# Mutations in a nanobody designed against a bacterial thiamine-binding protein domain

A helical serine lies at the heart of the site, offering both its hydroxyl group and its backbone for hydrogen bonding. It belongs to the target, a bacterial thiamine-binding protein domain-containing protein, and the binder is a 121-residue nanobody (VHH). All structures and effects on binding described here are predicted by computation, and none has been measured in a laboratory.

Target sequence: MNCALALQTLPRVESDEEVVRIVDEVIAYIDSTGLEYYVGPFETTVEGDLEQIMEIIKFSQLKAIEAGAPSVSSYIKLVYSPEKHILTTDEKISKYHK

Starting nanobody sequence: QVQLVESGGGLVQPGGSLRLSCAASGFTFEDYAMTWVRQAPGKGPEWIATIWTDGSTDYADSTKGRFTISRDNAKNTLYLQMTSLKPEDTALYYCARVGAPKYYRDDKEYRGPGTQVTVSS

In silico complex, binder last:
Amino acid sequence: MNCALALQTLPRVESDEEVVRIVDEVIAYIDSTGLEYYVGPFETTVEGDLEQIMEIIKFSQLKAIEAGAPSVSSYIKLVYSPEKHILTTDEKISKYHK
Amino acid sequence: QVQLVESGGGLVQPGGSLRLSCAASGFTFEDYAMTWVRQAPGKGPEWIATIWTDGSTDYADSTKGRFTISRDNAKNTLYLQMTSLKPEDTALYYCARVGAPKYYRDDKEYRGPGTQVTVSS
């Protein structure tokens, strides 16, 4: 894999309950892709190849709109390394497990 | 317990067609979105298509137009109709139940063992 994503999806809806519902639908889509992902307190991280990551970004926007948001904003962090292996979360922390 | 079992794989010529099935048991099938993913040797998983509980579908760009996901809730079965198969489609194909968000590394993954599809002349 050559790409890592951190995605925070911010649907522009009026209630916290609707925000949670819509974000859960976006996370369900991400889960359905079979890529390695982790849901944190502010963002979801996803690991894959560049094309797969761009597809995740695109469909996450579409799912938020489909789920009922009139618009959506997102914060996106992207790491792309075409010639170099990007460390997975497990690889970054494995040497500190004792 | 949750069980998913794929079938329908095999050896097929380029341009051919296959229909994969995924038999589900141990849960209320109609209440869960279902997905197909494939994995070729030495590669990471590649999403193919998802069918949601309301019947709507999403397809990866690489398979859109050639593959069709469907489900029969009365038979607890998920399907993938594949046409115009190419050598690049050679992979282990597995179905999975779309689950709750994974907050922990040890969260249970509900997928089948997969069925091999080999597209070769």
């Amino acid at each position: 894999m050559n790409c890592a994503l951190a995605l925070q999806t911010l649907p522009r809806v009026e209630s916290d309950e609707e925000v949670v519902r819509i974000v859960d639908e976006v996370i369900a889509y991400i889960d359905s892709t079979g890529l390695e992902y982790y849901v944190g307190p502010f963002e979801t991280t996803v690991e894959g190849d560049l094309e797969q990551i761009m597809e995740i970004i695109k469909f996450s926007q579409l799912k938020a709109i489909e789920a009922g948001a009139p618009s959506v904003s997102s914060y996106i962090k992207l790491v792309y390394s075409p010639e170099k292996h990007i460390l997975t979360t497990d690889e970054k922390i494995s040497k500190y497990h004792k | 317990q949750v069980q998913l079992v794929e079938s329908g794989g095999g050896l097929v010529q380029p341009g051919g067609s296959l229909r994969l099935s995924c038999a589900a048991s141990g849960f209320t099938f109609e209440d869960y979105a279902m997905t197909w993913v494939r994995q070729a040797p030495g590669k990471g998983p590649e999403w193919i298509a998802t069918i949601w509980t309301d019947g709507s579908t999403d397809y990866a760009d690489s398979t859109k137009g050639r593959f069709t996901i469907s489900r029969d809730n009365a038979k607890n079965t998920l399907y993938l109709q594949m046409t115009s198969l190419k050598p690049e489609d050679t992979a282990l194909y597995y179905c999975a139940r779309v689950g709750a968000p994974k907050y922990y590394r040890d969260d249970k993954e509900y997928r089948g063992p997969g069925t091999q599809v080999t597209v070769s002349s």

Residues are numbered sequentially along each chain, not by an antibody scheme. In the starting model, the nanobody's complementarity-determining regions (CDRs) converge on that serine, target Ser32, while CDR3 also reaches target Tyr37 and Val39 on a strand. Trp47 of the nanobody framework rests against target Tyr29, Thr33, Glu55 and Phe59. All mutations are in the nanobody, and each variant is made from and compared with the parent sequence, meaning the best design up to that point.

(1) Tyr59→Leu replaces a CDR2 aromatic residue that only grazes target Phe59. The variant is predicted to bind worse and is set aside. Its complex cannot be modelled reliably, and the tyrosine's marginal contact does not explain the loss.

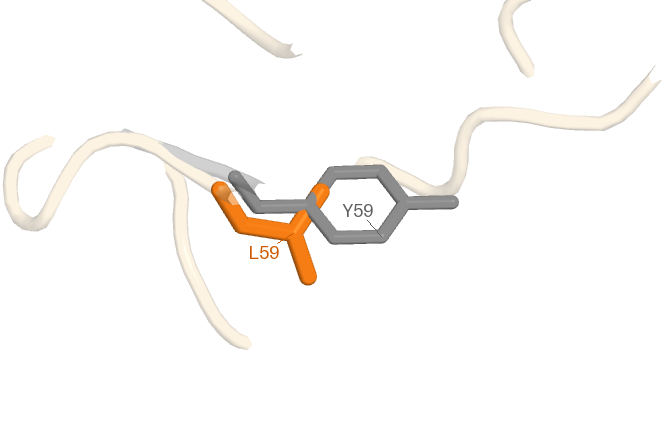
Tyr59→Leu is shown with the old side chain in gray and the new one in orange, while target residues, blue in these close-ups, are here too distant to be drawn. Here and below, any dashes link polar atoms that lie close in one sampled model; the discussion ignores those that don't recur across predictions.

(2) Arg105→His changes a CDR3 residue that has no stable contact with the target. The mutation is predicted to be harmless but brings no gain, so the parent sequence is kept. Histidine forms no lasting contact either, which suggests that the full positive charge of arginine is dispensable here.

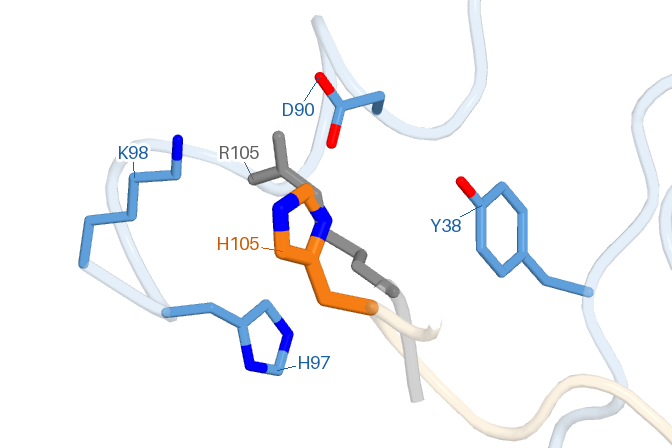
Arg105→His is shown with target Tyr38, Asp90, His97 and Lys98.

(3) Thr50→Gly/Tyr59→Leu alters two CDR2 positions. Thr50 sits against target Ser32 and hydrogen-bonds to it, whereas Tyr59 just brushes target Phe59. By the score, the pair is inferior to the parent sequence, and no dependable binding geometry emerges. Glycine cannot supply the threonine's hydroxyl, a plausible cost, but Tyr59→Leu is already unfavorable alone and the share due to position 50 is unknown.

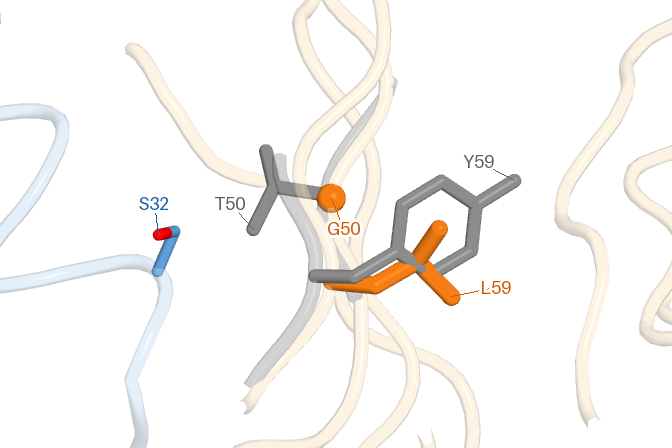
Thr50→Gly/Tyr59→Leu is overlaid on the parent pose, with target Ser32.

(4) Lys102→Val shortens a CDR3 residue that lies against target Tyr37 and shares a backbone hydrogen bond with it. This mutation is predicted to be harmful, and it leaves the nanobody's placement uncertain. A backbone bond does not itself require lysine, so the fault may lie with valine, whose branching close to the main chain restricts the shapes a loop can take.

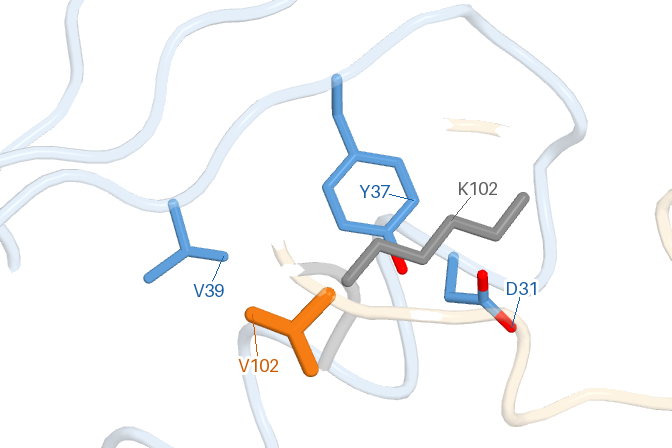
Lys102→Val appears alongside target Asp31, Tyr37 and Val39.

(5) In Val98→Gly/Tyr103→Lys, both changes fall in CDR3. Val98 nestles against target Ala28, Asp31 and Ser32, and Tyr103 covers target Val39. The double mutant is predicted to bind worse, with no well-defined complex. Glycine has no side chain to fill the valine's space, and lysine brings a charge toward a nonpolar partner, so lost packing at either position could be responsible.

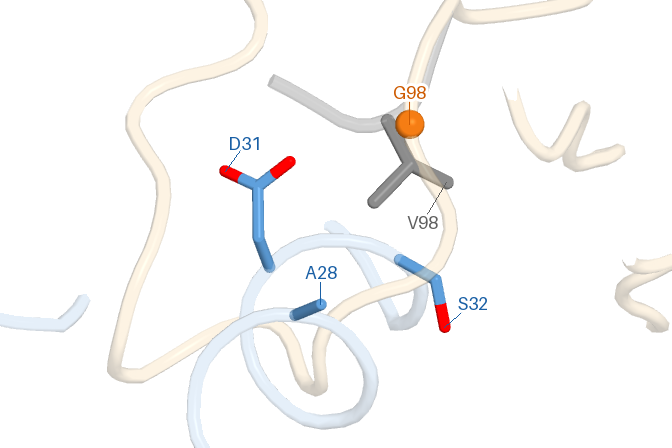
Val98→Gly is superimposed on the parent pose, with target Ala28, Asp31 and Ser32.

(6) Ser56→Asp adds a negative charge at a CDR2 position with no persistent target contact. The resulting variant is inferior by the score. Its contacts cannot be assigned with confidence, although repulsion from nearby target Glu66 is one possible explanation.

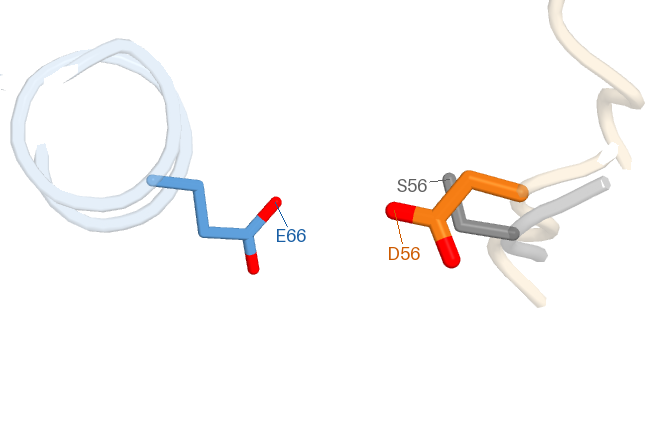
Ser56→Asp is shown with target Glu66.

(7) Ala100→Trp/Pro101→Glu changes adjacent CDR3 residues. Ala100 makes only glancing contact with target Tyr37, while Pro101 leans on target Ile27 and Val39. Together the mutations are predicted to be harmful, and the model gives no trustworthy arrangement of the two proteins. Tryptophan may be too large for its position, or glutamate may be poorly suited to the nonpolar patch under the proline.

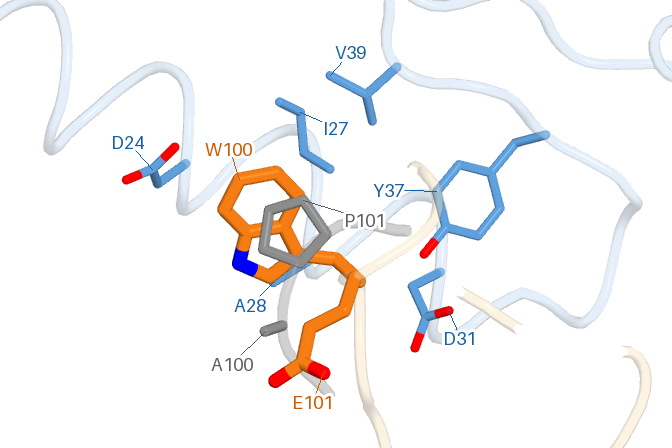
Ala100→Trp/Pro101→Glu is shown with target residues including Ile27, Asp31, Tyr37 and Val39.

(8) Trp52→Ile exchanges the CDR2 indole that spans target Ala28, Tyr29 and Lys63 for a smaller aliphatic group. The nanobody is predicted to bind worse, and its orientation becomes unclear. Since isoleucine is also hydrophobic, the position probably depends on the breadth and flatness of the tryptophan ring.

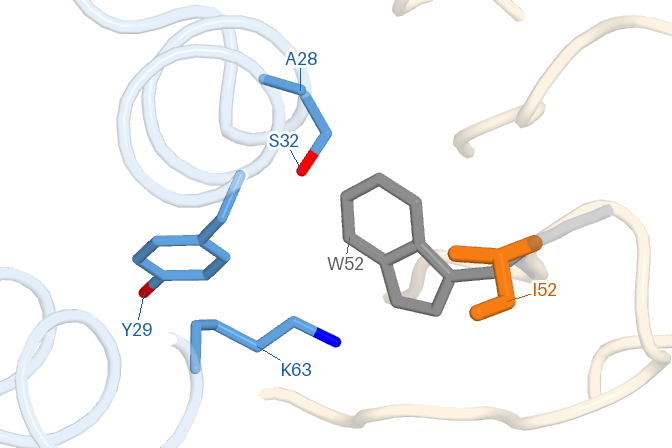
Trp52→Ile is laid over the parent pose, with target Ala28, Tyr29, Ser32 and Lys63.

(9) Val98→Arg puts a long, positively charged side chain where CDR3 meets target Ala28, Asp31 and Ser32. The substitution is predicted to be harmful and yields no reliable complex. Arginine could in principle pair with target Asp31, but the space against the helix probably suits a compact nonpolar group and leaves little room for a bulky charged one.

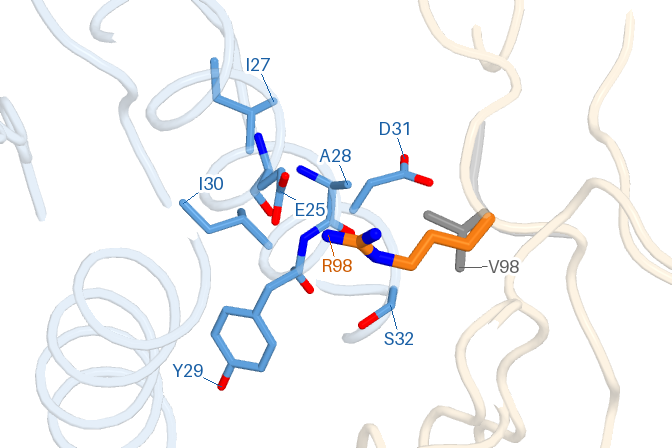
Val98→Arg is overlaid on the parent pose, with target residues including Ala28, Asp31 and Ser32.

(10) Asp58→Glu/Arg97→Ala combines a CDR2 and a CDR3 mutation. Asp58 forms a salt bridge with target Lys63 and also lies near the like charge of target Glu66, while Arg97 has no consistent partner on the target. This combination is inferior by the score, and its interface is unresolved. Glutamate may carry the same charge conflict on a longer arm, or Arg97 may help to shape CDR3; the variant does not separate these possibilities.

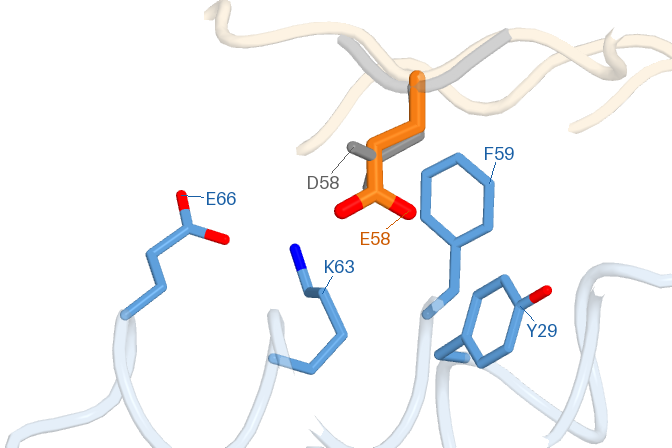
Asp58→Glu is placed on the parent pose, with target Tyr29, Phe59, Lys63 and Glu66.

(11) Arg105→Leu introduces a hydrophobic residue at a CDR3 position that does not stably engage the target. The variant is predicted to bind worse and cannot be positioned with confidence. Direct contacts offer no explanation. Because histidine is tolerated in variant 2, this part of the loop may simply prefer a polar side chain.

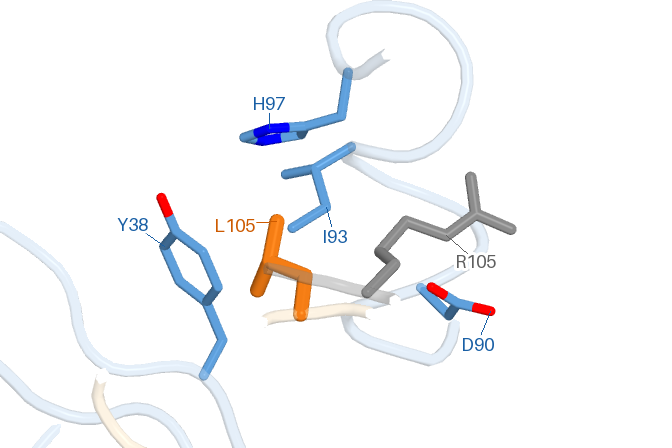
Arg105→Leu appears with target Tyr38, Asp90, Ile93 and His97.

(12) Thr35→His/Gly99→Arg enlarges two residues facing the target helix. Thr35 in CDR1 touches target Ser32 and hydrogen-bonds to its backbone, and Gly99 in CDR3 makes a backbone hydrogen bond with target Asp31. The pair is predicted to be harmful, and no convincing binding mode is found. Both bonds require a close approach, which either larger side chain could obstruct.

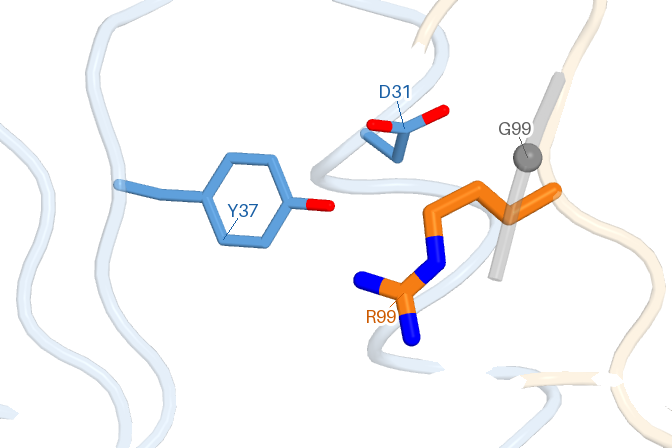
Gly99→Arg is superimposed on the parent pose, with target Asp31 and Tyr37.

(13) Lys102→Tyr places an aromatic ring at the CDR3 position that meets target Tyr37 through packing and a backbone hydrogen bond. By the score, the variant is inferior. The model is too uncertain to show whether the two rings meet. Taken with variant 4, the result suggests that this stretch of loop accommodates branched or ring-bearing side chains less easily than flexible lysine.

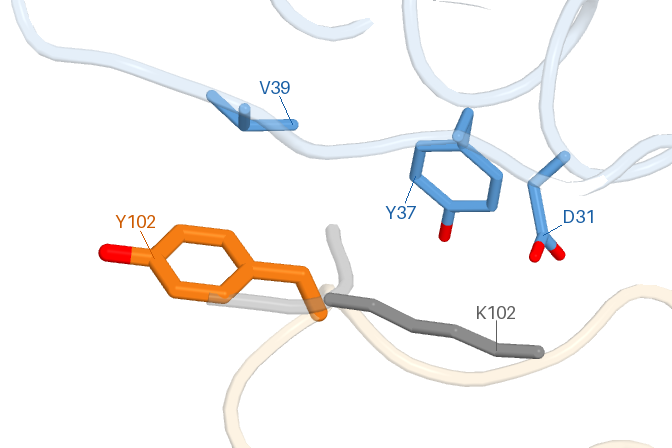
Lys102→Tyr is shown with target Asp31, Tyr37 and Val39.

(14) Thr50→Tyr keeps a hydroxyl on the CDR2 residue that contacts and hydrogen-bonds to target Ser32, but mounts it on a ring. The mutant is predicted to bind worse, with no settled position on the target. Tyrosine holds its hydroxyl much farther from the backbone, so it probably overshoots the serine and crowds the helix.

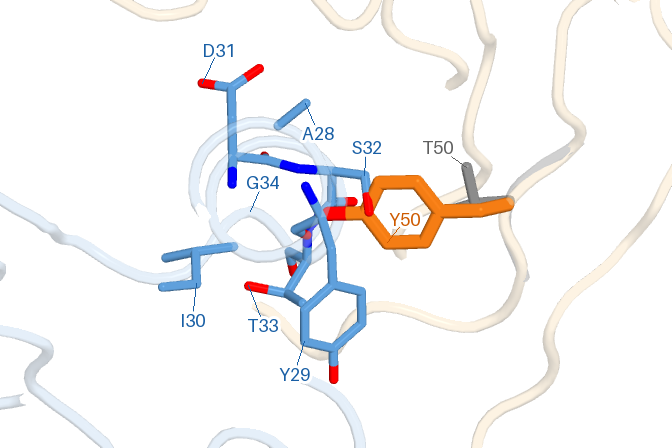
Thr50→Tyr is laid over the parent pose, with the target segment from Ala28 to Gly34.

(15) Asp58→Met removes the CDR2 charge that pairs with target Lys63 and lies close to target Glu66. The variant is predicted to bind far better and becomes the parent sequence. Methionine gives up the salt bridge and instead settles against target Tyr29 and Phe59. Its flexible, sulfur-containing chain is well suited to aromatic surfaces, and the gain probably reflects this nonpolar packing together with relief from charge repulsion. A salt bridge can be worth little when a like charge sits beside it.

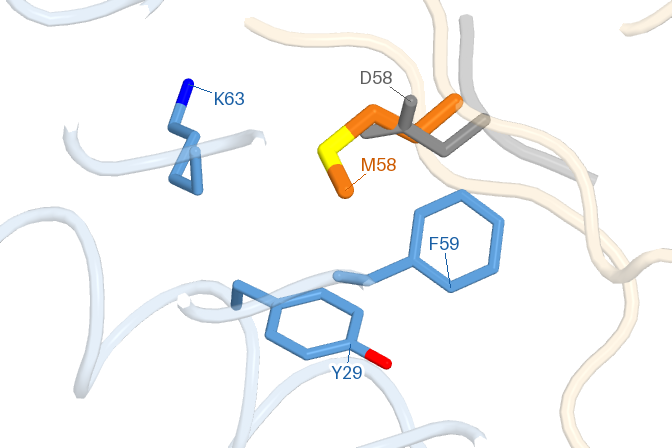
Asp58→Met is shown with target Tyr29, Phe59 and Lys63.

(16) Met58→Tyr/Gly99→His replaces the CDR2 methionine lying on target Tyr29 and Phe59, along with the CDR3 glycine whose backbone bonds to target Asp31. The combination is predicted to be very harmful, and the contacts of the new residues cannot be established. A rigid ring may fail to fit where methionine bends into place, or histidine may push CDR3 away from the helix. Met58 and Gly99 are retained.

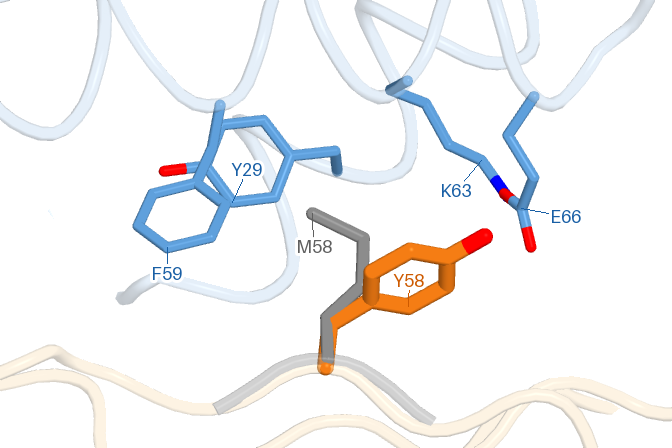
Met58→Tyr is overlaid on the parent pose, with target Tyr29, Phe59, Lys63 and Glu66.

(17) Thr35→Tyr/Arg97→Tyr installs aromatic residues in CDR1 and CDR3. Thr35 hydrogen-bonds to the backbone of target Ser32, and in the current parent Arg97 lightly brushes target Asp31. This variant is far inferior by the score and lacks a credible bound structure. As in variant 12, a large residue at position 35 may crowd the serine, although the accompanying mutation could contribute in each case.

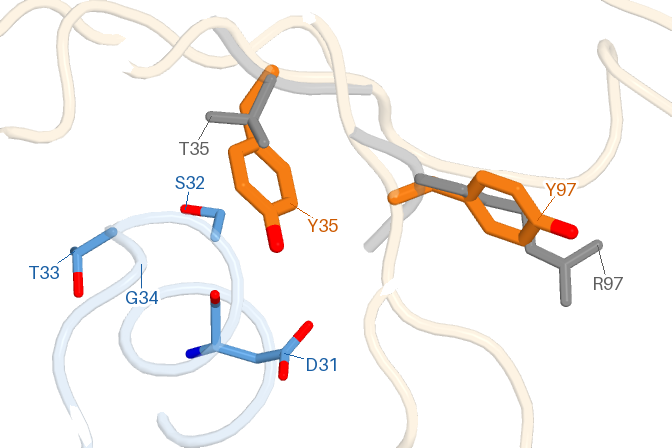
Thr35→Tyr/Arg97→Tyr is placed on the parent pose, with target Asp31, Ser32, Thr33 and Gly34.

(18) Lys102→Gly/Asp107→Pro alters two CDR3 residues. In the current parent, Lys102 only skims target Tyr37, Tyr38 and Val39, and Asp107 has no stable target contact. The pair is predicted to be helpful, and both mutations join Met58 in the parent sequence. Neither new residue engages the target steadily, and nanobody Pro101 loses its contact with target Ile27, so these contacts do not explain the gain. Glycine permits unusual backbone angles while proline restricts them, and either or both may favor a better loop shape. That reading would fit the poor showing of the more constrained valine and tyrosine at position 102.

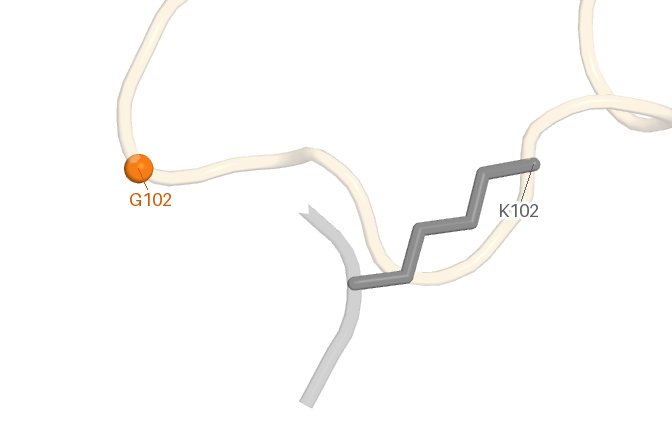
Lys102→Gly is shown with the previous nanobody laid onto the new pose and no target residue near enough to be drawn.

(19) Met58→Tyr/Tyr104→Leu changes residues on separate hydrophobic patches. Met58 in CDR2 contacts target Tyr29 and Phe59, while Tyr104 in CDR3 now covers target Ile27 and Val39. The variant is predicted to bind far worse, with no reliably modelled interface, and is not carried forward. Tyrosine at position 58 is shared with variant 16, which casts suspicion on it, but it is never tested alone. Leucine may also cover the second patch less fully than an aromatic ring does.

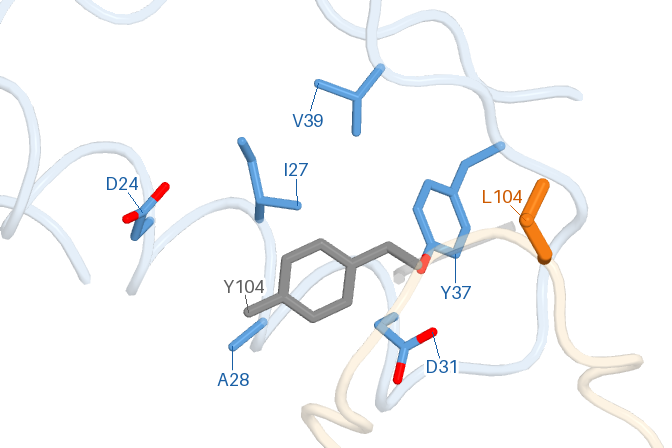
Tyr104→Leu is superimposed on the parent pose, with target residues including Ile27, Tyr37 and Val39.

The best design overall is variant 18, which differs from the starting nanobody by Asp58→Met/Lys102→Gly/Asp107→Pro. It is predicted to bind far better than the start, and its interface is modelled with moderate confidence.

Final nanobody sequence: QVQLVESGGGLVQPGGSLRLSCAASGFTFEDYAMTWVRQAPGKGPEWIATIWTDGSTMYADSTKGRFTISRDNAKNTLYLQMTSLKPEDTALYYCARVGAPGYYRDPKEYRGPGTQVTVSS

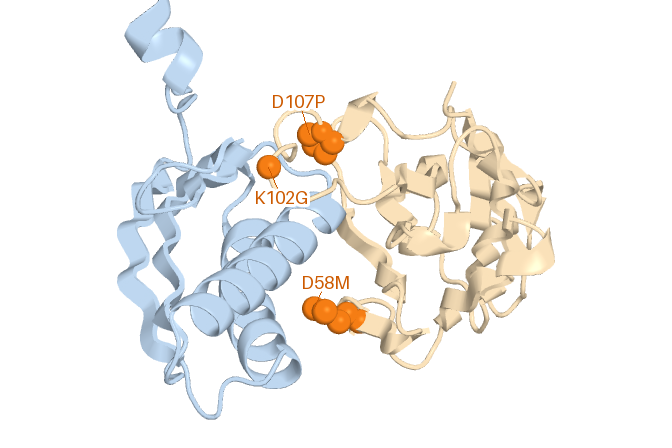
The whole final complex is shown with the target in pale blue, the nanobody in pale orange and the side chains that differ from the start as orange spheres.

Around target Asp31 and Ser32, the predictions favor small binder residues that allow a close approach. Nanobody Thr35 and Thr50 provide short hydrogen-bonding side chains, Val98 provides compact packing, and Gly99 bonds through its backbone. Every variant that enlarges one of these is predicted to bind worse, although only positions 50 and 98 are tested singly.

Over target Tyr29 and Phe59, the predictions favor hydrophobic coverage, with a broad ring at nanobody position 52 and a flexible methionine at position 58, the source of the largest predicted gain. Framework Trp47 shares this patch. Framework Pro45 contacts target Gly34 and Leu35 and makes a backbone hydrogen bond with target Gln52, and framework Asp61 forms a salt bridge with target Lys58, but no variant tests these framework positions.

In CDR3, the favored design lays Tyr104 over target Ile27 and Val39 and carries Gly102 and Pro107 together, perhaps for loop shape. The predictions argue against bulk near target Ser32, acidic residues at nanobody positions 56 and 58, valine or tyrosine at 102, leucine at 59 or 105 and, less certainly, tyrosine at 58.